Substitutions in an antibody Fv modelled against a LuxR-type domain

The target was a helix-turn-helix LuxR-type domain-containing protein from Nitrospinota, a member of a family known for binding DNA. Its site was a largely helical surface, together with short loops and both ends of the chain. All structures here were computed, and every outcome was a prediction drawn from them rather than a measurement.

Target sequence: MKWSEKLSPREIEVCGVLAVGNTDREISQILGISLYTVKTHLRNIYSKTEIKNRTSLAVEILKSKNTQKA

Starting Fv: VH: QVQLQQSGPGLVKPSQTLSLTCGISGDSISNTALSWNWLRQSPSRGLEWLGRTFYKEEWWNDYAVSMKSRITINPDTSRNQFSLQLNSVTPEDTAVYYCARMPAEPLPKLPSDFNVWGRGTLVTVSS VL: QSVLTQPPSASGTPGQRVTISCSGSSSKIGGFFVNWYQQVPGKPPKLLIYYARNRRSGVSDRFSGSKSGTSASLAISGLQSEDEADYYCEAIDVFSYHIVFGGGTKLTVL

Predicted starting complex, target first:
């Protein structure tokens, strides 16, 4: 995915758990990292992707999924 | 307590379709927190995830890229079970097949018994 | 032809600490959730560790998991004879949620 190519492995993990609607605190719990670290990753993600906010980031992530209707 | 019970024939001829069924007790197949998976294990290829079905507002399937041309997984809500059909089998498809309940998505709090496997069914593909 | 690389075998004596590694084909595992399974012959895999470091309820605290940007590890401390089994890492792509397994590590307790 072009928007994710500059992201670190940890930043990619943050994107994955964010996309399903997890809050920063929930992301912290799933990944086992501090809330401060989550917020730092998000700031870096927004900078690297030039995506403005959480909602826009979630939309871009969902566009890249390839799940099929049954 | 959630349990998965597998059934289906253990011998399939090459070029035929492998068909298995997994019954669910102690949970609903429509539980949106969970997905219903098929896997297999053989000495030559080890453990392989084949695909899943899950319910999020409607039914969805995810299939492993290597399998997607031959695999179908169908939910059956009335019988609380899900099936595997694998078309055009060869001896390379000989394996122990497992069904498993797993999370549908990353969640901060996972349900009790979120990871449950069936006992496995040996399916041999031979003429 | 596993996407994930594990050593095919590991060994230790009772009481020792053993570590089993899991790495991706490109030495990157950062876009994956990592789980660990134990499998005794004739039985299905049993989940030990999820989200890289969390123990499943009922799993001994002798088992621990860790993950760096390039690999994941399962550690078993105070090795016991009942730990002799096959151990598999499972990687779950954080976007597609597709699953791949390592080739497995046969642990022998000497």
């Amino acid at each position: 995915m072009k928007w994710s190519e500059k992201l670190s492995p940890r930043e990619i993990e943050v994107c994955g758990v964010l996309a399903v609607g997890n809050t920063d605190r929930e992301i912290s719990q799933i990944l086992g990292i501090s809330l401060y670290t989550v917020k730092t990753h998000l700031r870096n993600i927004y900078s690297k992707t030039e995506i403005k906010n959480r909602t826009s980031l979630a939309v871009e992530i969902l566009k890249s999924k390839n799940t099929q209707k049954a | 307590q959630v349990q998965l019970q597998q059934s289906g024939p253990g011998l399939v001829k090459p070029s035929q379709t492998l068909s298995l069924t997994c019954g669910i007790s102690g949970d609903s197949i429509s539980n949106t927190a969970l997905s219903w998976n098929w896997l297999r294990q053989s000495p030559s290829r080890g453990l392989e995830w084949l695909g899943r079905t899950f319910y999020k507002e409607e039914w969805w399937n995810d299939y492993a890229v290597s399998m997607k041309s031959r695999i179908t997984i169908n939910p059956d809500t009335s019988r609380n079970q899900f099936s595997l059909q694998l078309n055009s089998v060869t001896p390379e498809d000989t394996a122990v097949y497992y069904c498993a309940r797993m999370p549908a998505e990353p969640l901060p709090k996972l349900p009790s018994d979120f990871n449950v496997w069936g006992r496995g069914t040996l399916v041999t593909v031979s003429s | 032809q596993s996407v994930l690389t594990q050593p095919p075998s590991a060994s230790g004596t009772p009481g020792q600490r053993v570590t089993i590694s899991c790495s991706g084909s490109s030495s990157k595992i950062g876009g994956f959730f990592v789980n660990w399974y134990q499998q005794v012959p004739g039985k299905p895999p049993k989940l030990l560790i999820y989200y890289a470091r969390n123990r499943r309820s009922g799993v001994s605290d002798r088992f621990s998991g860790s993950k760096s940007g390039t690999s994941a590890s399962l550690a078993i401390s105070g090795l016991q004879s009942e730990d002799e089994a096959d151990y598999y890492c499972e990687a779950i792509d954080v976007f597609s949620y597709h699953i791949v397994f390592g080739g497995g590590t046969k642990l022998t307790v000497l």

Binder residues are marked HC (heavy chain) or LC (light chain) and numbered sequentially along each chain; unmarked residues belong to the target. At the start, the light chain faced the helix bearing Ile12, Glu13 and Gly16, CDR-H3 lay against Val20 and Ile30, and CDR-H2 met the tail from Thr67 to Ala70. Each candidate was built from the best design so far and compared with it.

The first candidate carried LC G30R in CDR-L1, where the glycine had no stable contact with the target. The substitution was expected to improve binding, and it was kept. The arginine hydrogen-bonded to the backbone of Ser4 and Leu7 and packed against Ile12, although HC Pro106 lost contact with Val17. A long side chain ending in hydrogen-bond donors probably reached backbone that glycine could not.

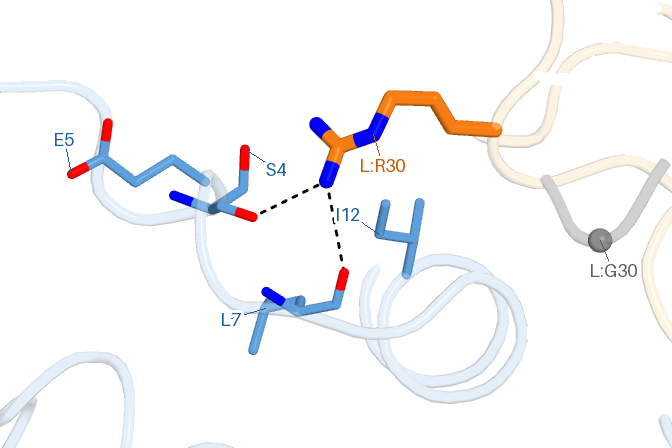
LC G30R near Ser4, Leu7 and Ile12, with the old binder laid onto the new pose; in the close-ups, old side chains are gray, new ones orange and target residues blue. Throughout, dashed lines are the polar contacts of just the one model drawn; the description keeps to bonds found in a majority of the models.

Next door, LC G31H replaced a glycine that only grazed Pro9, Ile12 and Glu13. The model suggested looser binding, and the glycine stayed. The histidine packed against Ile12 and some packing appeared elsewhere, but LC Arg30 lost its hydrogen bond to Ser4, and LC Arg53 its bond to the Leu31 backbone. The added bulk may have displaced the loop.

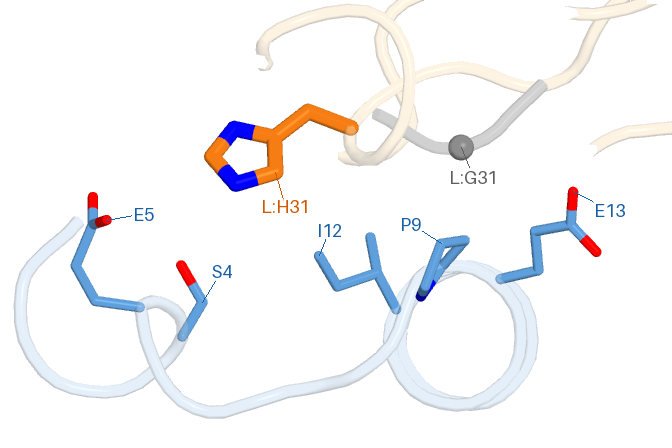
LC G31H beside Pro9, Ile12 and Glu13.

HC P106Y was then paired with LC Y51M. The proline, in CDR-H3, packed against Val20 and made a backbone hydrogen bond to Asn22, while the CDR-L2 tyrosine rested on Ile30. In a word, the prediction was worse, and neither was adopted. The methionine still packed against Ile30, but HC Tyr106 only brushed Asn22 and Ile30. Losing the proline's contacts was a plausible cause, though the pairing left this unresolved.

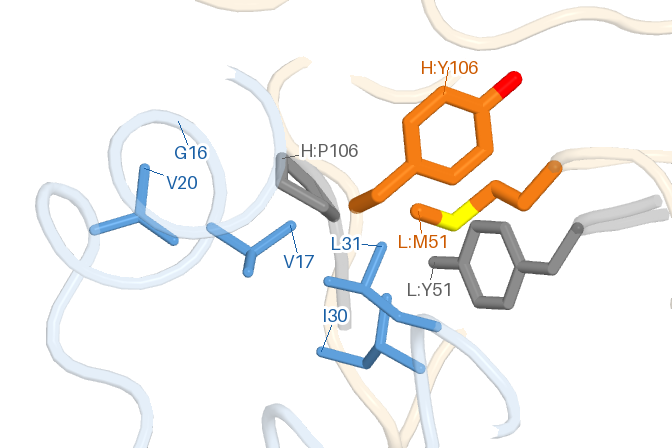
HC P106Y and LC Y51M with Val17, Val20, Ile30 and Leu31.

Another candidate combined HC P106N with LC G31Y, changing both the proline on Val20 and the glycine near Ile12. The pair was expected to weaken binding and was dropped. The model could not place this binder with confidence, so neither the new contacts nor the part played by each substitution could be read.

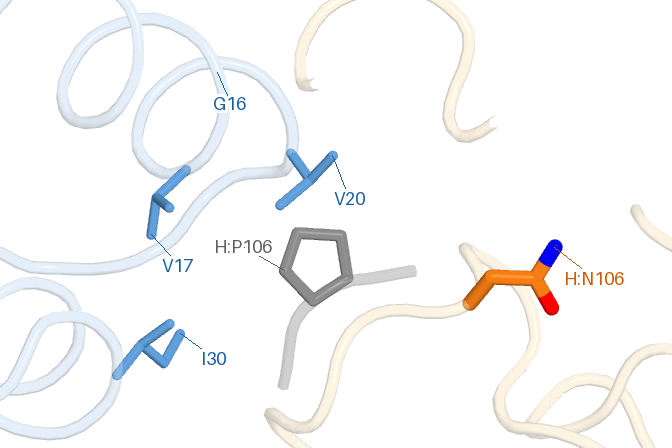
HC P106N near Val17, Val20 and Ile30, with the variant laid onto the earlier design's pose.

LC R30L and LC F95Y came together. The arginine bonded to Ser4 and Leu7, and the CDR-L3 phenylalanine lay against Trp3, Ile12, Cys15, Gly16 and Ile61. This candidate probably bound much less tightly, and it was set aside. No reliable pose emerged. Leucine cannot make the arginine's side-chain hydrogen bonds, and tyrosine brings a hydroxyl to a nonpolar patch, so either could have contributed.

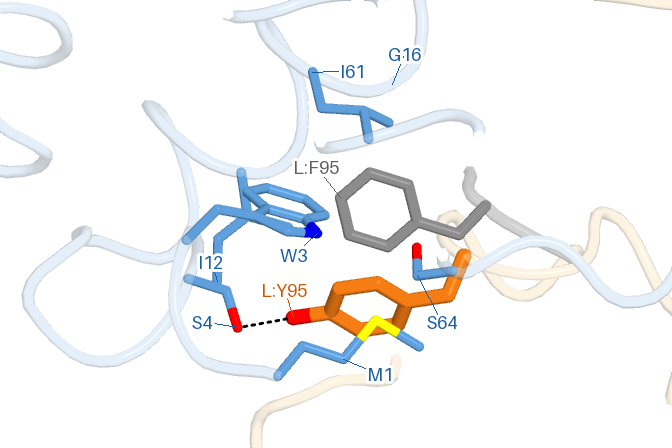
LC F95Y with Trp3, Ile12, Gly16 and Ile61.

LC F32L altered a CDR-L1 residue whose backbone hydrogen-bonded to Glu13. The computed verdict was worse, so the phenylalanine remained. The leucine scarcely reached Glu13 and the bond was gone, although HC Pro106 regained Val17. Since leucine has the same backbone, the ring may have served to hold the loop in position.

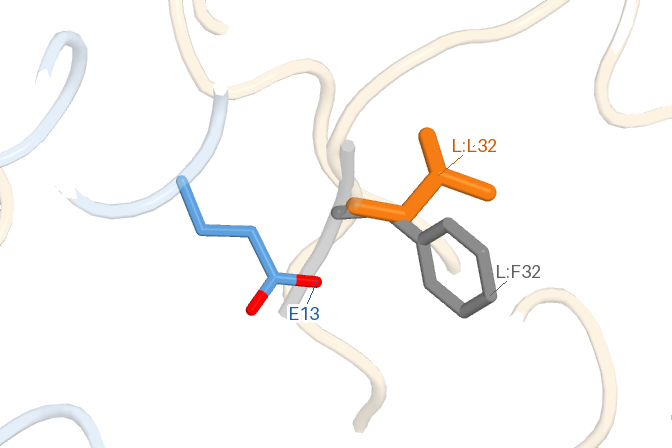
LC F32L beside Glu13.

LC R30S shortened the residue that reached Ser4, Leu7 and Ile12. It was predicted to weaken binding and was not kept. The serine hydrogen-bonded to Glu13 instead, and LC Phe32 gained packing on Ile30 and Leu31, but HC Pro106 left Val20 and Asn22, and LC Tyr51 left Ile30. Without the arginine's reach, the binder seemed to settle in a different position.

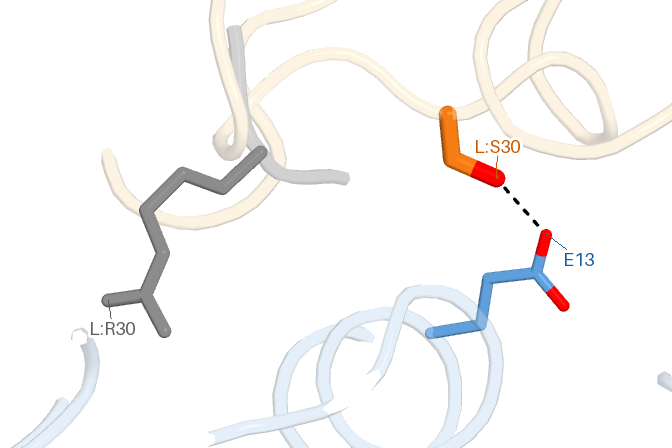
LC R30S and Glu13, with the old binder laid onto the new pose.

LC G31L returned to the glycine lying close to Pro9, Ile12 and Glu13. It probably left the binder holding the target less tightly, and it was discarded. The leucine made only a glancing contact with Glu13. LC Tyr97 gained a hydrogen bond to the Gly16 backbone, but LC Arg30 and LC Arg53 lost their bonds to the target backbone. As with histidine, a side chain here appeared to disturb its neighbours.

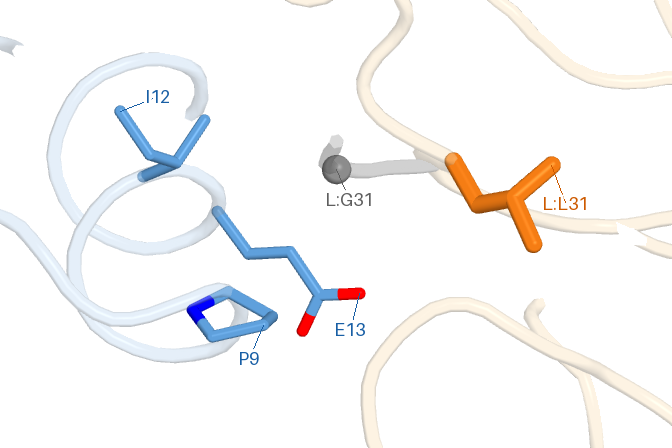
LC G31L beside Pro9, Ile12 and Glu13.

HC E58L and HC W59L changed adjacent CDR-H2 residues. Both had touched the target's tail in the starting design, but neither did so consistently in the best design so far. The prediction, in a word, was better, and both were carried forward. HC Leu58 packed against Lys69, and the backbone of HC Leu59 hydrogen-bonded to that of Ala70. Leucine may have suited the lysine's hydrocarbon stem, but the gain could not be assigned to either substitution alone.

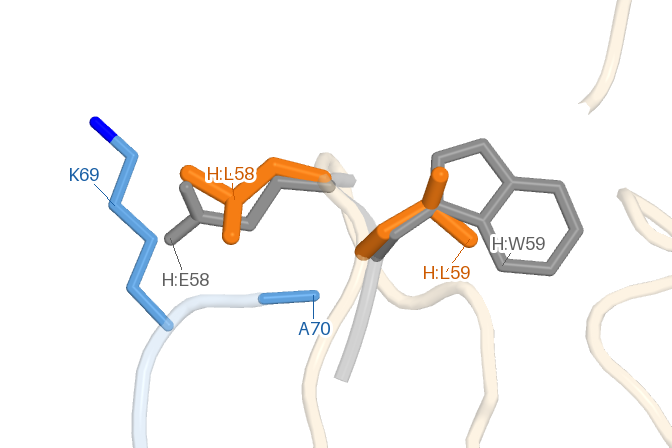
HC E58L and HC W59L with Lys69 and Ala70.

Also in CDR-H2, HC F54Y added a hydroxyl to a ring that packed against Thr67. It was expected to leave binding about as it was, and the phenylalanine stayed. The tyrosine made the same contact, and its hydroxyl apparently found no partner on the target.

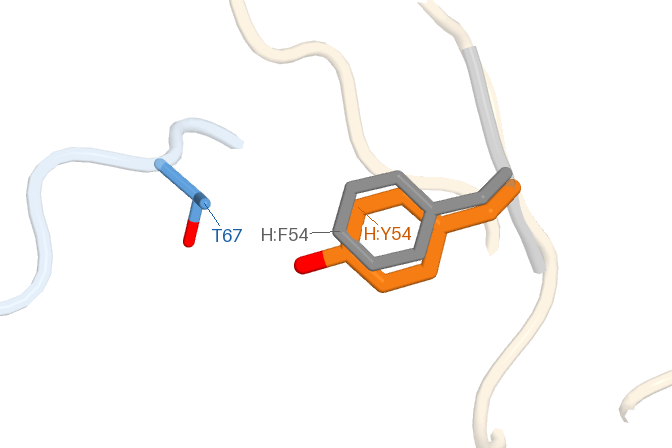
HC F54Y beside Thr67.

HC L107S replaced a CDR-H3 leucine at the fringe of Ile30. The modelled binding was less tight, and the leucine was retained. The serine touched Ile30 just as lightly and LC Arg30 gained contact with Pro9, yet hydrogen bonds to Asn22, Glu13 and Leu31 vanished elsewhere. The leucine may have supported the binder's loops more than it gripped the target.

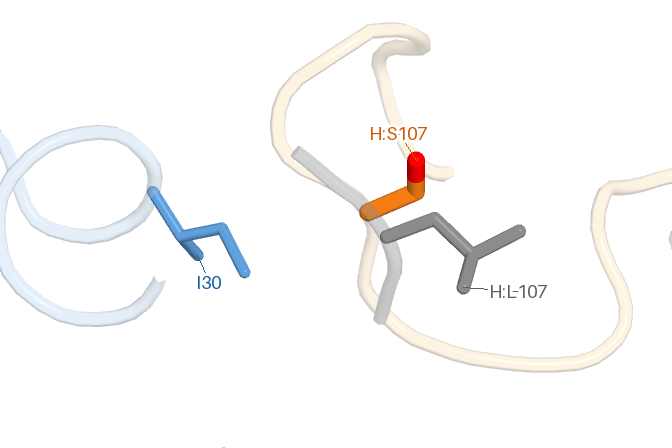
HC L107S beside Ile30.

LC F95I changed the phenylalanine, which now lay against Met1, Trp3, Ile12, Cys15, Gly16 and Ile61. The computed result was far better, and this became the best design so far. The isoleucine kept only the contacts with Met1, Trp3 and Ile12, so added contact could not explain the gain. A smaller, branched side chain that was still nonpolar may have fitted the patch with less strain.

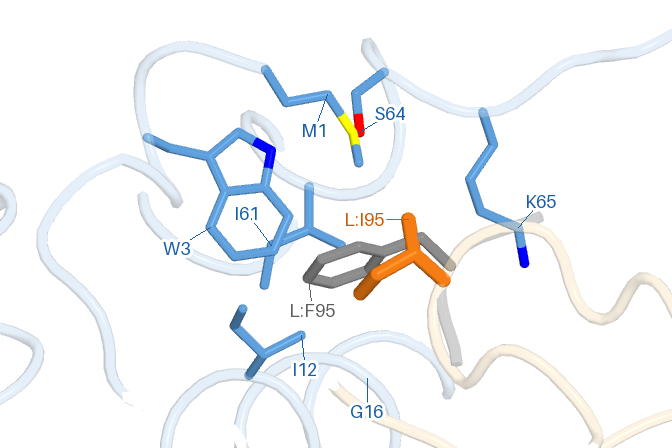
LC F95I with Met1, Trp3, Ile12, Gly16 and Ile61.

HC F114L lay at the base of CDR-H3, where the phenylalanine had no lasting target contact. It was expected to weaken binding and was not adopted. The leucine had no such contact either, but HC Pro106 lost its hydrogen bond to Asn22. The ring may have braced the loop from within the antibody.

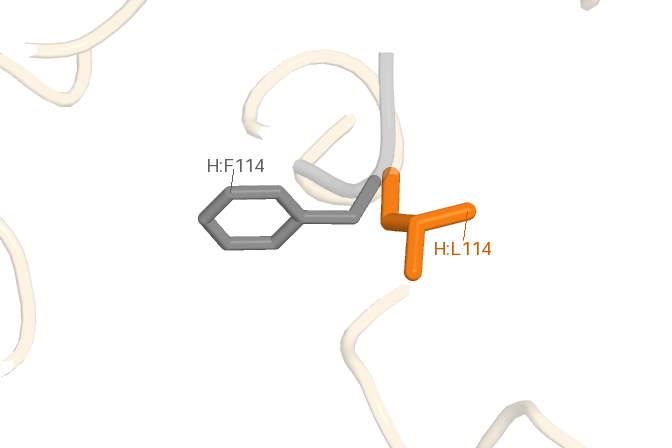
HC F114L, with no target residue near enough to be drawn.

LC V94D replaced a CDR-L3 valine that packed against Ile12, Glu13 and Gly16. It probably left binding far weaker, and the valine stayed. The model found no dependable pose. A carboxylate here would plausibly have lost water against a nonpolar surface while being repelled by Glu13.

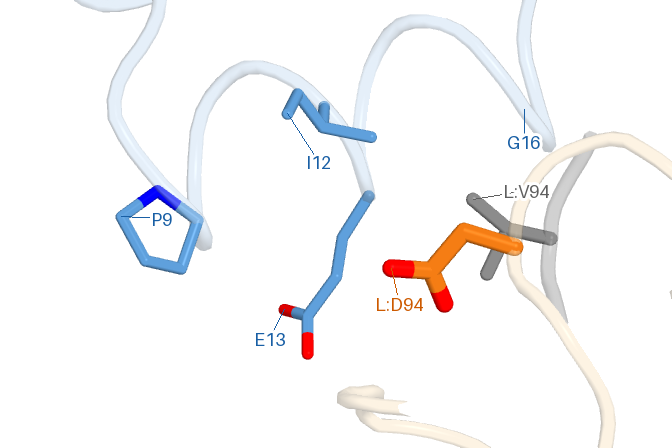
LC V94D with Pro9, Ile12, Glu13 and Gly16.

HC F54Y was tried again, now in a design where the phenylalanine had no persistent target contact. In a word, the prediction was neutral, and the design was left unchanged. The tyrosine just brushed Thr67, consistent with a peripheral position that accepted either ring.

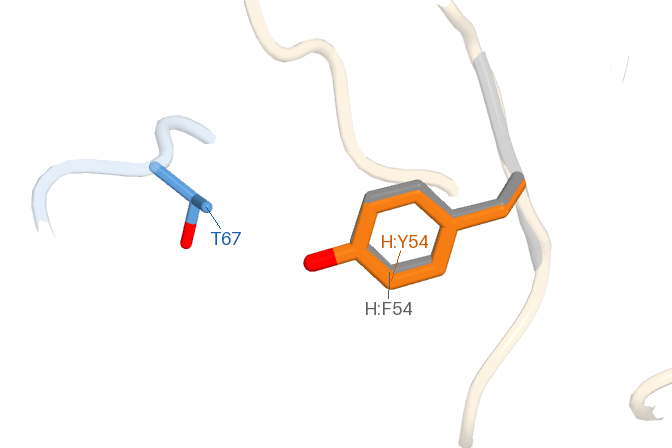
HC F54Y near Thr67.

HC M102T and HC L107V were combined in CDR-H3. The methionine had no regular target contact, and the leucine grazed Ile30. The pair was expected to weaken binding greatly and was rejected. The replacements had the same scant contacts, but the bond from HC Pro106 to Asn22 was again lost. Either branched residue might have reshaped the loop, though the contacts did little to explain so large an effect.

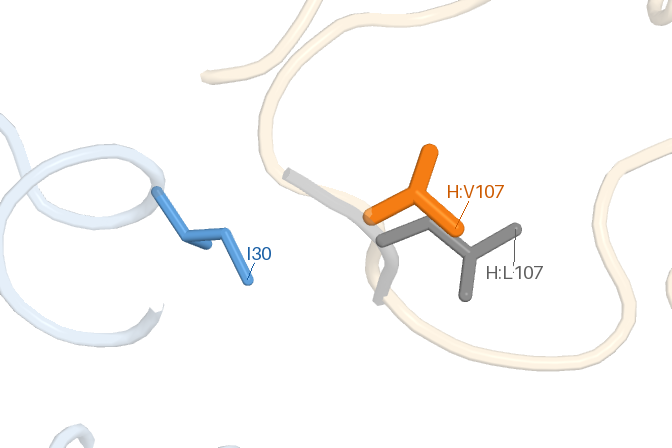
HC L107V beside Ile30.

HC P106L changed, on its own, the proline that packed against Val17 and Val20 and bonded to Asn22. This candidate probably bound much more loosely, so the proline was kept. Its pose was too uncertain to read. Because leucine is also nonpolar, the proline's compact shape and rigid backbone seemed to matter, in keeping with the paired candidates that had placed tyrosine or asparagine there.

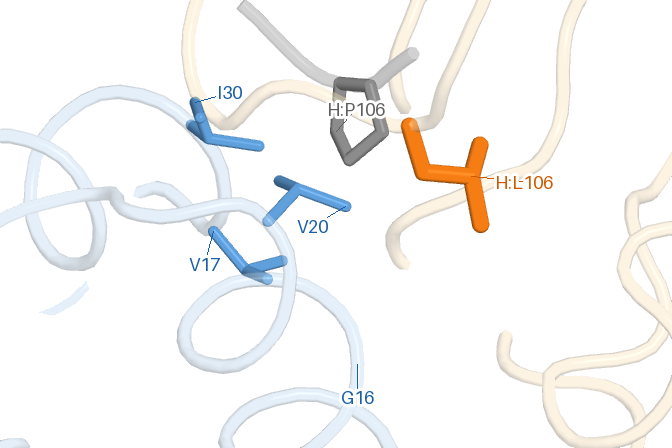
HC P106L near Val17, Val20 and Ile30, with the variant laid onto the earlier design's pose.

LC G31E put an acid in place of the glycine bordering Pro9, Ile12 and Glu13. The predicted outcome was far worse, and the glycine remained. The glutamate packed against Pro9 and Ile12, but LC Arg30 lost its hold on Ser4, Leu7 and Ile12. As with histidine and leucine, the side chain probably unseated the arginine, and its charge near Glu13 may have added to the cost.

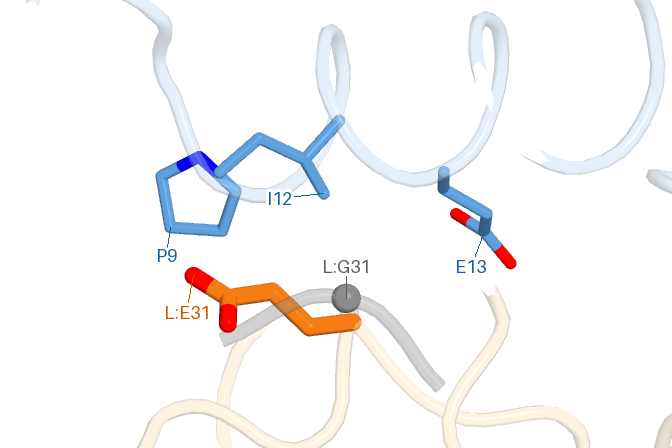
LC G31E beside Pro9, Ile12 and Glu13.

The best design overall carried LC G30R, HC E58L, HC W59L and LC F95I. It was predicted to bind far better than the starting Fv, and its interface was modelled with confidence.

Final Fv: VH: QVQLQQSGPGLVKPSQTLSLTCGISGDSISNTALSWNWLRQSPSRGLEWLGRTFYKELLWNDYAVSMKSRITINPDTSRNQFSLQLNSVTPEDTAVYYCARMPAEPLPKLPSDFNVWGRGTLVTVSS VL: QSVLTQPPSASGTPGQRVTISCSGSSSKIRGFFVNWYQQVPGKPPKLLIYYARNRRSGVSDRFSGSKSGTSASLAISGLQSEDEADYYCEAIDVISYHIVFGGGTKLTVL

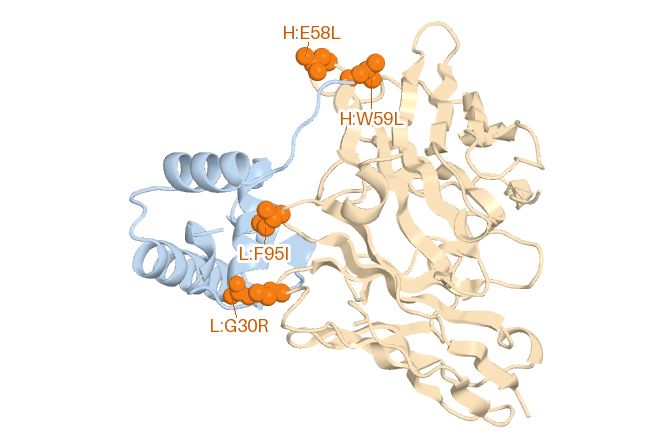
The final complex, with the target pale blue, the binder pale orange and the side chains that differ from the start as orange spheres.

On the target's N-terminal side, the predictions favored a long hydrogen-bond donor, LC Arg30, reaching the backbone of Ser4 and Leu7, with glycine beside it at LC position 31 and an aromatic ring at LC position 32. They favored compact nonpolar side chains around Ile12, namely LC Val94 and LC Ile95, the latter also meeting Met1 and Trp3. Near Val17, Val20 and Asn22 they favored the rigid HC Pro106, and along the tail the pair HC Leu58 and HC Leu59, while HC position 54 accepted phenylalanine or tyrosine.

The predictions argued against any of the side chains tried at LC position 31, against acids near Glu13, and against shrinking HC Leu107 or HC Phe114, which appeared to support the interface while making little or no contact with the target.